Target: SPOR domain-containing protein, from Actinocatenispora MTVVRGWWNGQDDPVRRQQVVIHERSGRWRVDHLGPRESYEYVSCADPRQADAEAARFLARGTGWRPLT

Binder, the starting nanobody: QVQLQESGGGLVQAGGSLRLSCAVSGSIDDIIKAGWYRQAPGKQREFVASIYDDVPPFYRDSVKGRFTISRDNAKNTVYLQMNSLKPEDTAVYYCNALVLLSESGGSVDYYWGQGTQVTVSS

The predicted pose of the binder on its target:
């Protein structure tokens, strides 16, 4: 998978650190949420618009988001 | 069936270096995230380093600047380069990986290795 866009919450502590990342490979999309306490969720998406929507849903769970790049 | 195999541990003098490897085998599509943890006798397991895709890795403060995590996706292998080793780095080092399985159309699970001993003498 290739990272298209991503965010992190600026926390250095691995217990509190969170990341939201949009991936693409061969027209297939995945949005990852690396949550607190090493939790992980993902959503497979059909297109980039759905990926943006799912990323926004994950971002709404937290604050202080910064671009990964 | 996914298995993680650590190697590269051993006995080294303080100031020395070791390179740990974690080979991931089985029917996998991707290693989503990988990490190294360590546990000294009588202590709780602690985070050392993690790598996720091409995002800059995270490190425990006490190893930052001395340890480097990396991965070789062609070999499904994760590395930990440990430089400037100190006696307090003595522990069993475990790798783990969050793996996307090839067989079930997107199943994801965590796997742990058996551990490799690192002993740093003064």

The structures are computed, and each effect described here is a structure prediction model's judgement of the interface, with no experiment behind it.

### Trial 1: L98K and G106W

Both edits fell in CDR3 of the binder (residues are numbered sequentially along each chain as shown). Leu98 sat against the target's Tyr40, a greasy side chain on an aromatic ring. Gly106 has no side chain, and its backbone hydrogen-bonded to the target's Tyr42. L98K put a positive charge on the first site, and G106W put a large aromatic group on the second.

The double variant was a poorer predicted binder, and the template stayed as it was. The model could not place the edited complex reliably, so no new contacts can be read. A likely reason is that neither a charge beside Tyr40 nor so much bulk at 106 was easily accommodated, but the two edits cannot be separated.

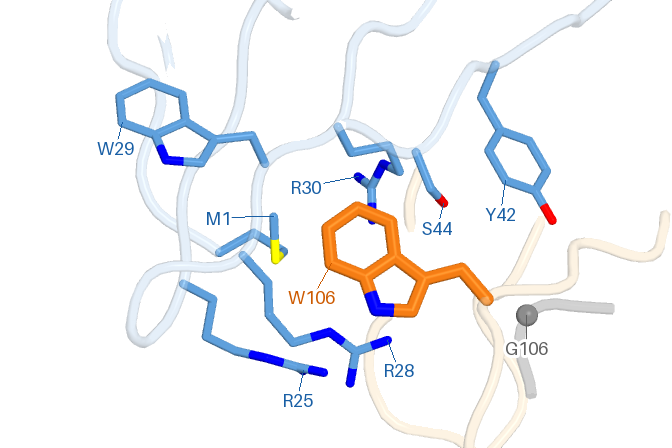
Close-up of G106W, with the old side chain in gray, the new one in orange and target residues, including Tyr42 and Ser44, in blue. Here and below, any dashes link polar atoms that lie close in one sampled model; a bond that most other predictions lack is treated as absent in the text.

### Trial 2: D54G and G106D

Asp54, in CDR2, made only marginal contact with the target's Val3, and D54G removed its side chain. G106D returned to the glycine whose backbone bonded to Tyr42, this time adding a small acidic group.

The predicted binding was essentially unchanged, and the template was kept. Gly54 still grazed Val3. Asp106 kept the backbone hydrogen bond to Tyr42, rested against that same residue and gained a hydrogen bond to the target's Ser44. The contacts do not explain why these additions brought no benefit; a small cost from either edit could be hidden in the total.

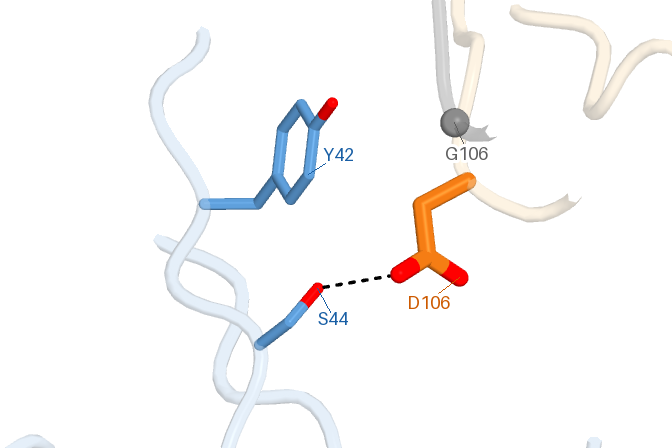
Close-up of G106D, with the target's Tyr42 and Ser44.

### Trial 3: Y52D and D54S

Tyr52 lay at the centre of CDR2's contact with the target. Its ring rested on Val21 and Leu34, and it hydrogen-bonded to His23 and Asp32. Y52D replaced that ring with a short acid. Beside it, D54S changed the residue that lightly touched Val3.

This variant was predicted to bind more weakly, so the template did not change. Its complex had no dependable placement. The probable reason is at position 52, where an acid would give up the aromatic surface over Val21 and Leu34 and bring a negative charge towards the target's Asp32. The serine's share is unknown.

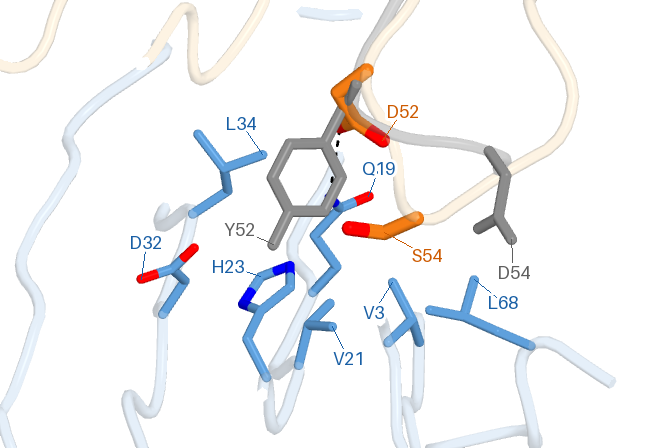
Close-up of Y52D and D54S, with the target's Val21, Asp32 and Leu34 among the residues drawn.

### Trial 4: D30E and P56R

Neither of the old residues had a steady contact with the target. Asp30 was in CDR1 and Pro56 in CDR2. D30E kept the negative charge on a longer side chain, while P56R exchanged a rigid, uncharged residue for a long, positive one.

The pair was predicted to bind more tightly, and both edits were carried into the template. Glu30 formed a salt bridge with the target's Arg30. Arg56 lay against Trp8 and formed a salt bridge with Asp12. The likely reason is that two idle positions now met target residues of opposite charge, although the trial does not show how much each edit gave.

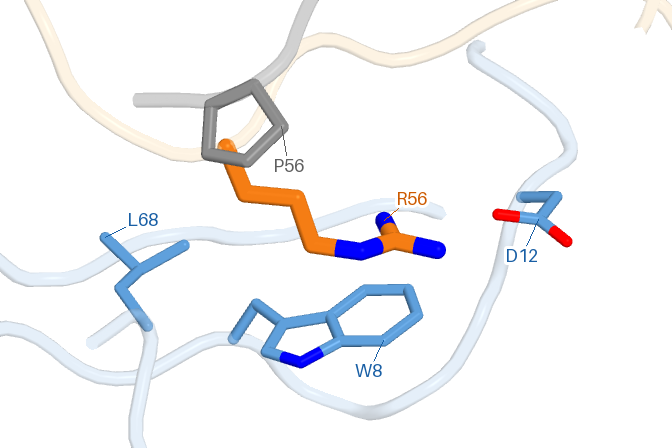
Close-up of P56R, with the target's Trp8, Asp12 and Leu68.

### Trial 5: L100F

Leu100, in CDR3, had only a glancing contact with the target's Arg30. L100F, made alone, swapped its branched aliphatic side chain for an aromatic ring.

The edited design was a better predicted binder and became the new template. Phe100 rested on both Arg30 and Tyr42. The larger, flat ring probably covered more of the target than leucine had, and since nothing else was changed, the gain belongs to this edit.

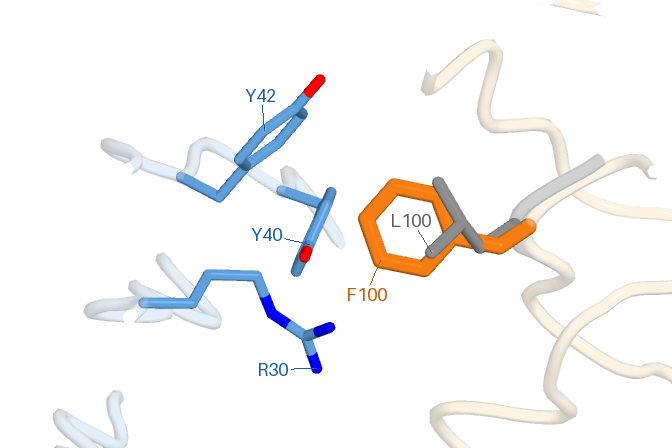
Close-up of L100F, with the target's Arg30, Tyr40 and Tyr42.

### Trial 6: E30M and V108E

Glu30 now touched the target's Met1 as well as holding its salt bridge to Arg30. Val108, in CDR3, sat against Tyr40 and Tyr42. E30M removed a charge from the first site, and V108E introduced one at the second.

Predicted binding fell a long way, and neither edit was kept. No trustworthy arrangement of the complex emerged. Both changes plausibly hurt: methionine cannot pair with Arg30, and glutamate brings a charge to a site where valine met two tyrosines. The trial cannot say which mattered more.

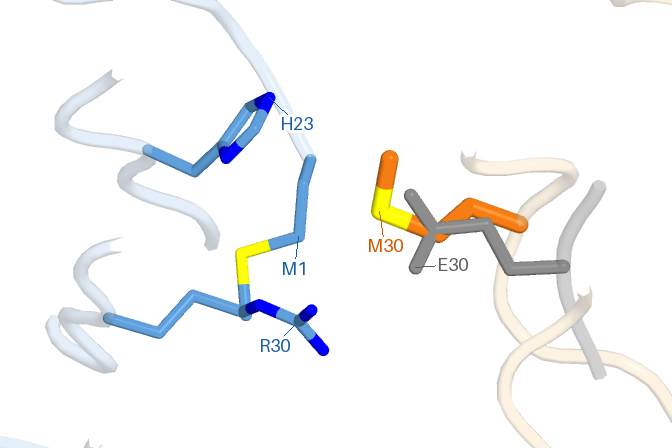
Close-up of E30M, with the target's Met1, His23 and Arg30.

### Trial 7: V108A

This trial changed Val108 alone, trimming the side chain that lay on Tyr40 and Tyr42 to a single methyl group.

The computed binding held level, and the template retained its valine. Ala108 still touched Tyr40 but no longer Tyr42, while the binder's Phe100 gained contact with Tyr40. That new contact may have made up for the smaller side chain.

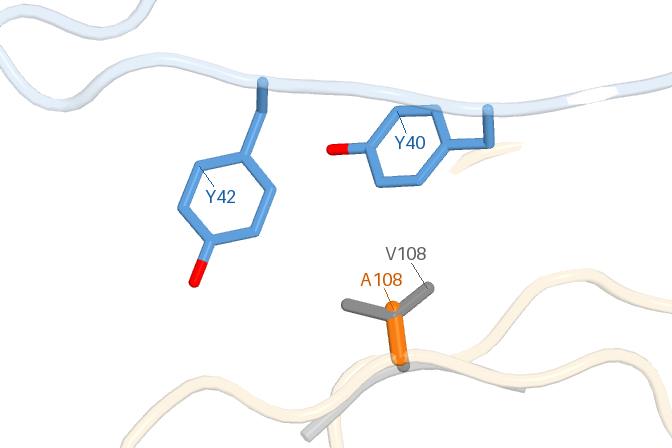
Close-up of V108A, with the target's Tyr40 and Tyr42.

### Trial 8: Y52Q and F100Y

In the current template, Tyr52 covered Val21 and Leu34 and hydrogen-bonded to Asp32, and Phe100 rested on Arg30 and Tyr42. Y52Q replaced an aromatic residue with a polar, flexible one. F100Y kept the ring but added a hydroxyl group.

The result was a poorer predicted binder, and the template was unchanged. Gln52 hydrogen-bonded to Gln19 and kept contact with Leu34, but lost Val21 and Asp32. Tyr100 made only slight contact with Arg28 and Tyr42. Elsewhere, the binder's Lys33 gained Leu34, and Asp53 gained a hydrogen bond and packing with His23. These gains probably did not repay the nonpolar contact lost at the two edited sites, whose effects remain entangled.

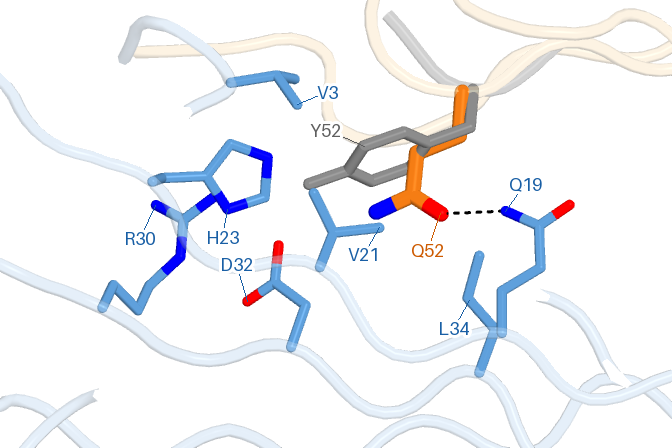
Close-up of Y52Q, with the target's Gln19, Val21, Asp32 and Leu34 among the residues drawn.

### Trial 9: K33E and V55P

Lys33, in CDR1, formed a salt bridge with the target's Glu38 but also lay near Arg17, a like charge. Val55, in CDR2, had a slight contact with Val3. K33E reversed the charge at the first site, and V55P placed a rigid residue at the second.

The variant was predicted to bind much more weakly, and the template stood. The edited complex could not be positioned with confidence. One plausible reason is that Glu33 lost the attraction to Glu38 and put two negative charges near each other, but the proline may also have contributed.

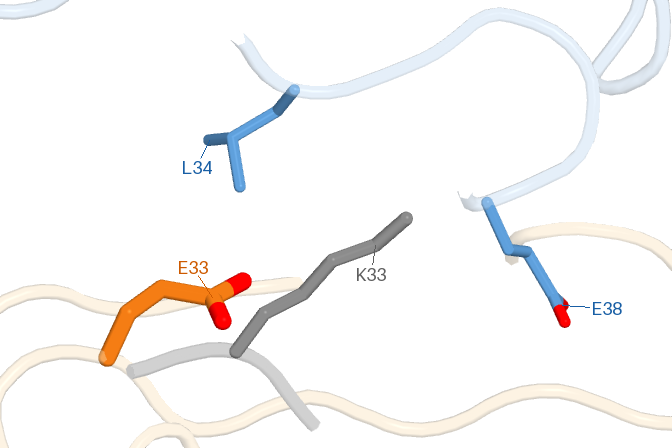
Close-up of K33E, with the target's Leu34 and Glu38.

### Trial 10: V108L

Val108 was again the only residue edited. It still rested on Tyr40 and Tyr42, and V108L made its nonpolar side chain slightly larger.

That small change made for a far poorer predicted binder, and valine stayed in the template. Leu108 touched Tyr40 but not Tyr42. Nearby, Phe100 lost its contact with Arg30, and the backbone of Gly106 lost its hydrogen bond to Tyr42. The extra bulk probably disturbed the neighbouring CDR3 contacts, which fits with the smaller alanine having been tolerated.

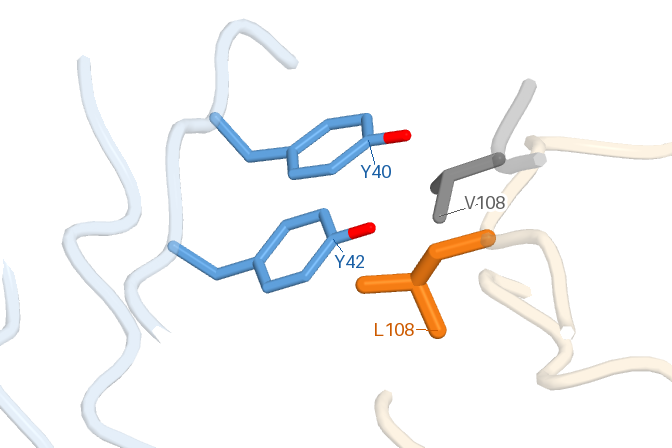
Close-up of V108L, with the target's Tyr40 and Tyr42.

### Trial 11: Y52F

Tyr52 was edited by itself, with its contacts to Val21 and Leu34 and its hydrogen bond to Asp32 in place. Y52F removed the hydroxyl group and left the ring.

The predictions showed no clear change, and the template kept its tyrosine. Phe52 touched Gln19, Val21, His23, Asp32, Leu34 and Tyr40. Lys33 also gained contact with Leu34, and Val55 with Leu68's neighbour, Thr69. Broader nonpolar contact probably offset the lost hydrogen bond, which suggests that the ring matters more here than the hydroxyl.

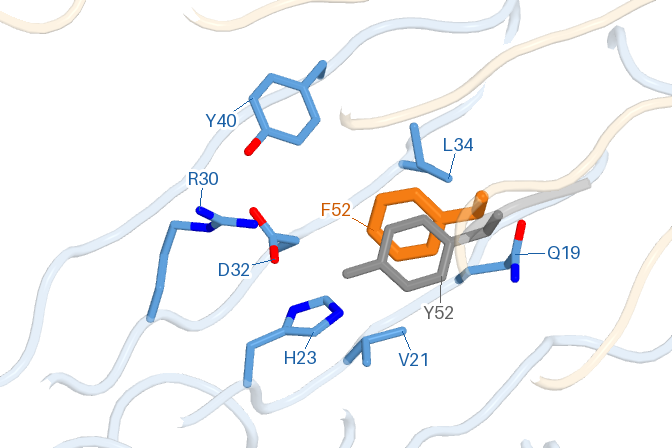
Close-up of Y52F, with the target's Val21, Asp32, Leu34 and Tyr40 among the residues drawn.

### Trial 12: S50Y and Y52I

Ser50, at the start of CDR2, hydrogen-bonded to the target's Arg17, while Tyr52 kept the contacts described above. S50Y added a large aromatic side chain, and Y52I replaced a ring with a branched aliphatic group.

Together they were predicted to bind more weakly, and the template was retained. Tyr50 hydrogen-bonded to the backbone of Asp12 and rested on Pro14. Ile52 touched Gln19 and Leu34, without Val21 or the bond to Asp32. Phe58 gained Asp12 but lost Gln19. The binder's Lys64 lost its salt bridge with Asp12, although Asp61 was also no longer close to that like-charged residue. The missing ring at 52 and the lost salt bridge are the likely costs, but the edits cannot be judged singly.

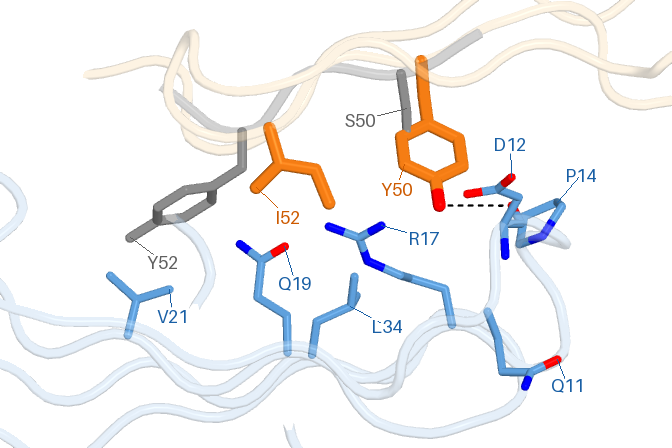
Close-up of S50Y and Y52I, with the target's Asp12, Pro14, Arg17 and Leu34 among the residues drawn.

### Trial 13: Y52G and L98F

Y52G took away the whole side chain that met Val21, Leu34 and Asp32. L98F enlarged the CDR3 residue resting on Tyr40, replacing leucine with an aromatic ring.

Predicted binding dropped sharply, and the template was left alone. The model gave no reliable pose for the pair. Losing the entire side chain at 52 is a likely cause, in line with the other losses seen when the ring was removed, but the effect of Phe98 cannot be isolated.

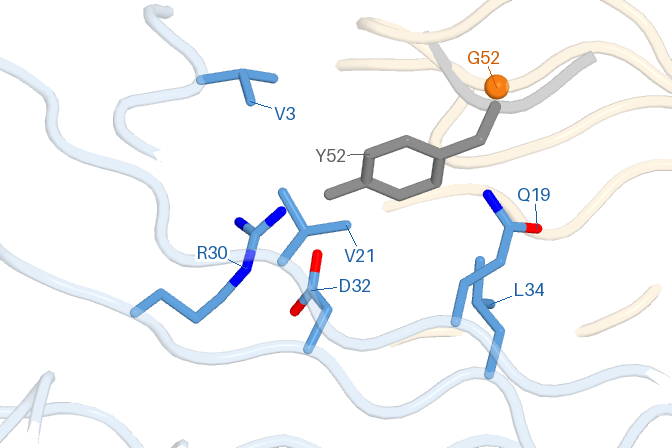
Close-up of Y52G, the variant laid onto the earlier design's pose, with the target's Val21, Asp32 and Leu34 among the residues drawn.

### Trial 14: I32V and V55L

Ile32, in CDR1, rested on Tyr40, and Val55 had its slight contact with Val3. I32V shortened one nonpolar side chain, and V55L lengthened the other.

The variant was a better predicted binder, and both edits entered the template. Val32 kept its place on Tyr40, and Leu55 made fuller contact with Val3. The longer side chain at 55 probably buried more nonpolar surface, though the trial does not separate its effect from that of Val32.

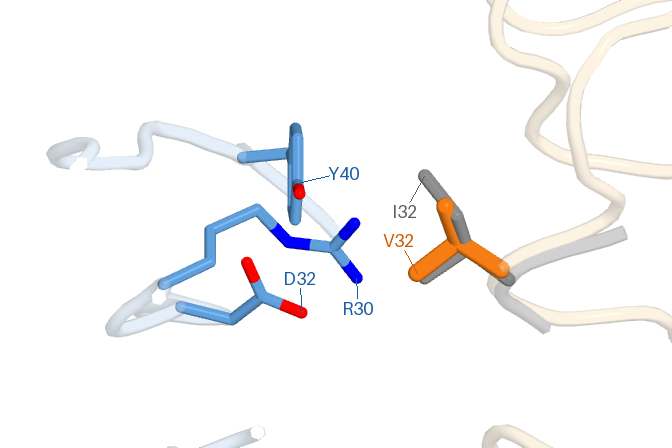
Close-up of I32V, with the target's Arg30, Asp32 and Tyr40.

### Trial 15: V32A and F100L

Val32 rested on Tyr40, and Phe100 now covered Arg30, Tyr40 and Tyr42. V32A trimmed the first side chain further, and F100L restored the leucine that the starting design had carried.

The pair was predicted to bind far more weakly, so the template remained in force. No confident placement was available to show what replaced the old contacts. Both edits reduced nonpolar surface around Tyr40, a plausible reason for the loss. The earlier gain from phenylalanine alone points to position 100, but does not fix its share here.

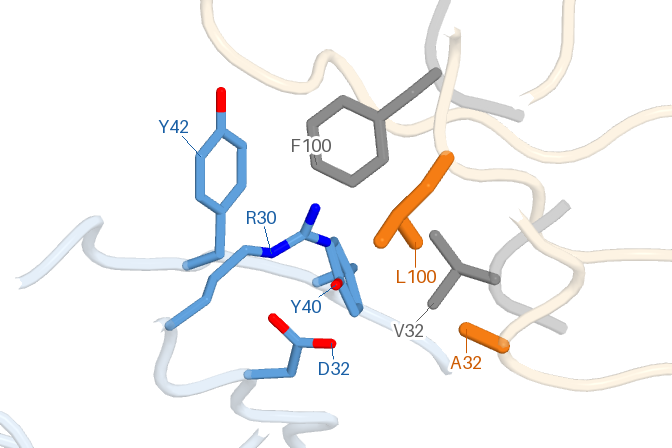
Close-up of V32A and F100L, with the target's Arg30, Asp32, Tyr40 and Tyr42.

### Trial 16: K33T and G106T

Lys33 touched Leu34 and held its salt bridge to Glu38, with the like-charged Arg17 still close by. Gly106 offered its backbone to Tyr42. K33T replaced the long, charged side chain with a short, neutral one, and G106T added a small polar side chain.

This combination was predicted to bind more tightly, and both edits joined the template. Thr33 kept Leu34 but gave up the salt bridge, and Thr106 preserved the backbone hydrogen bond to Tyr42. Tyr52 gained contact with Val3 while losing its hydrogen bond and packing with His23. Relief from the charge of Arg17 may have helped, but the contacts do not fully explain the gain or assign it to one edit.

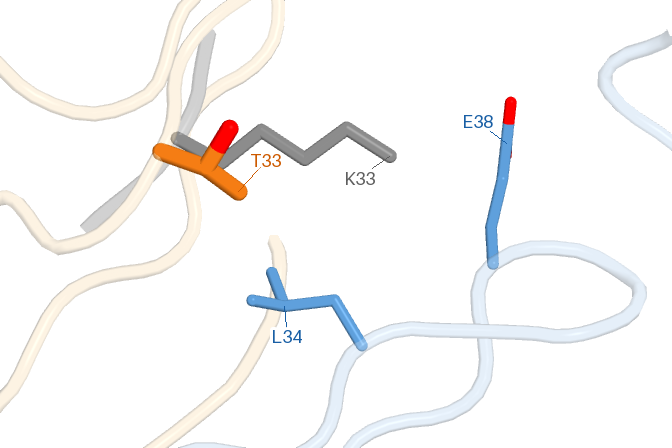
Close-up of K33T, with the target's Leu34 and Glu38.

### Trial 17: F58L

Phe58, in CDR2, covered Trp8, Arg17, Gln19 and Leu68 on the target. F58L was a single edit, replacing the ring with a smaller aliphatic side chain.

The variant was a poorer predicted binder, and phenylalanine stayed in the template. Leu58 shifted to Asp12, Asp13, Pro14 and Arg17, leaving Trp8, Gln19 and Leu68. Phe47 gained Glu38, and Tyr52 regained its hydrogen bond and packing with His23. However, Tyr37 lost packing on Glu38, and both Tyr52 and Asp53 lost Val3. Leucine probably could not replace the broad contact of the aromatic ring.

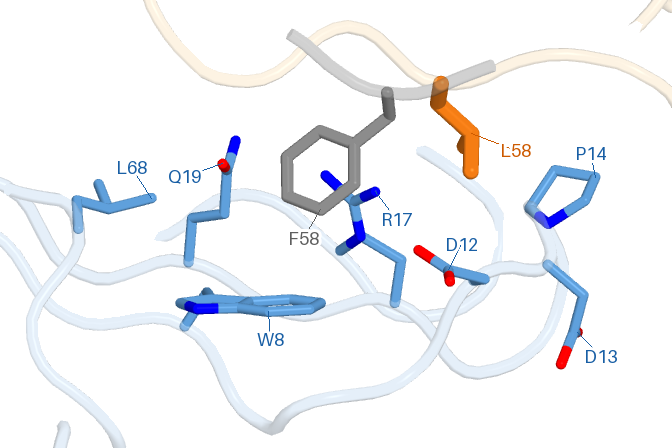
Close-up of F58L, with the target's Trp8, Arg17, Gln19 and Leu68 among the residues drawn.

### Trial 18: D29E and E30Y

These neighbours in CDR1 faced a positively charged part of the target. Asp29 formed a salt bridge with Arg25, and its backbone hydrogen-bonded to the same residue. Glu30 formed salt bridges with Arg25 and Arg30. D29E lengthened one acid, and E30Y replaced the other with a neutral aromatic residue.

Predicted binding was weaker, and the template kept both original acids. Glu29 retained the salt bridge to Arg25 but not the backbone hydrogen bond. Tyr30 touched Met1 and hydrogen-bonded to Arg30. The loss of negative charge beside two arginines is a likely reason, with the altered contact at 29 a possible contributor.

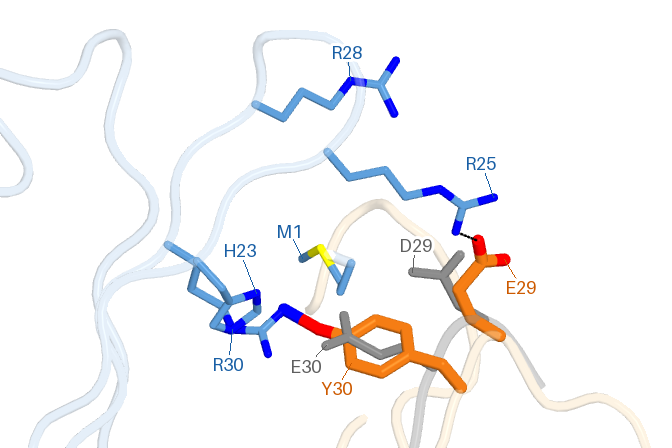
Close-up of D29E and E30Y, with the target's Met1, Arg25 and Arg30 among the residues drawn.

### Trial 19: S50A and Y110R

Ser50 now made only light contact with Arg17. Tyr110, in CDR3, lay against Glu38, and its side chain hydrogen-bonded to that residue's backbone. S50A removed a hydroxyl group, and Y110R replaced an aromatic residue with a positively charged one.

The double variant was predicted to bind more weakly, and the template was not altered. Ala50 had no steady target contact, and Arg110 only skimmed Glu38. Asp53 gained a hydrogen bond to His23. The backbone of Arg56 gained one to Arg17, but also brought like charges close together. Tyr52 lost Val3, and Phe58 lost Trp8 and Gln19. Opposite charge at 110 evidently did not secure a salt bridge in the model, and the lost tyrosine contacts probably counted against the pair.

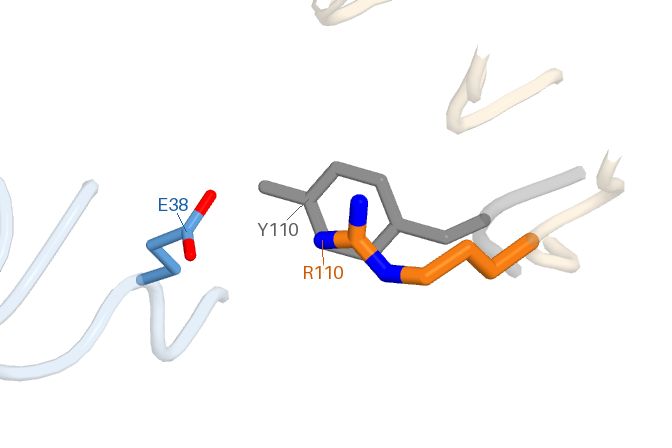
Close-up of Y110R, with the target's Glu38.

### The overall best design

The best design was the template left by trial 16. It carries D30E, I32V, K33T, V55L, P56R, L100F and G106T, and is predicted to bind far more tightly than the starting nanobody.

Final design: QVQLQESGGGLVQAGGSLRLSCAVSGSIDEIVTAGWYRQAPGKQREFVASIYDDLRPFYRDSVKGRFTISRDNAKNTVYLQMNSLKPEDTAVYYCNALVFLSESGTSVDYYWGQGTQVTVSS

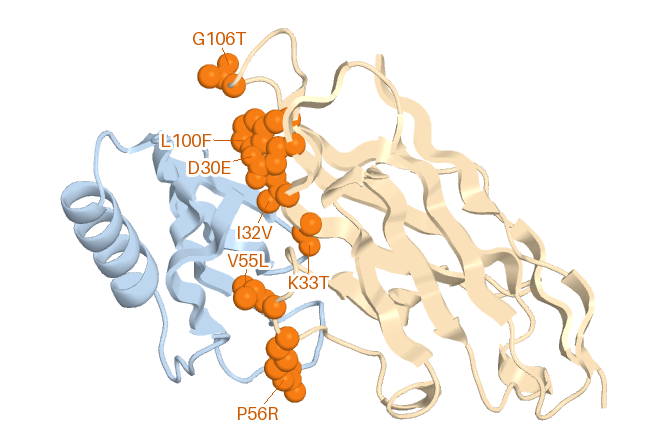
The whole final complex, with the target in pale blue, the binder in pale orange and the side chains that differ from the start shown as orange spheres.

### What this target wants from a binder

The predictions favor aromatic side chains at three binder positions. At 52, a ring should cover Val21 and Leu34; phenylalanine matched tyrosine, while every non-aromatic replacement did worse, always alongside another edit. Phenylalanine is favored at 58, over Trp8, Arg17, Gln19 and Leu68, and at 100, over Arg30, Tyr40 and Tyr42. Single edits support both choices.

Around Tyr40 and Tyr42, modest nonpolar side chains suit the binder. Valine or alanine served at 108, but leucine was too much. Leucine at 98 and valine at 32 are the safer choices, though their alternatives were tested only in pairs. At 106, small residues that keep the backbone hydrogen bond to Tyr42 are preferable to tryptophan. Leucine at 55 offers useful contact with Val3, and proline there is best avoided.

Charge should match its surroundings. Acids at 29 and 30 suit Arg25 and Arg30, and arginine at 56 can meet Trp8 and Asp12. Near Arg17 and Glu38, threonine at 33 appears suitable and glutamate a poor choice, while tyrosine at 110 is preferred to arginine. Most of these charge lessons come from paired edits, so they are guides to test one at a time, not settled rules.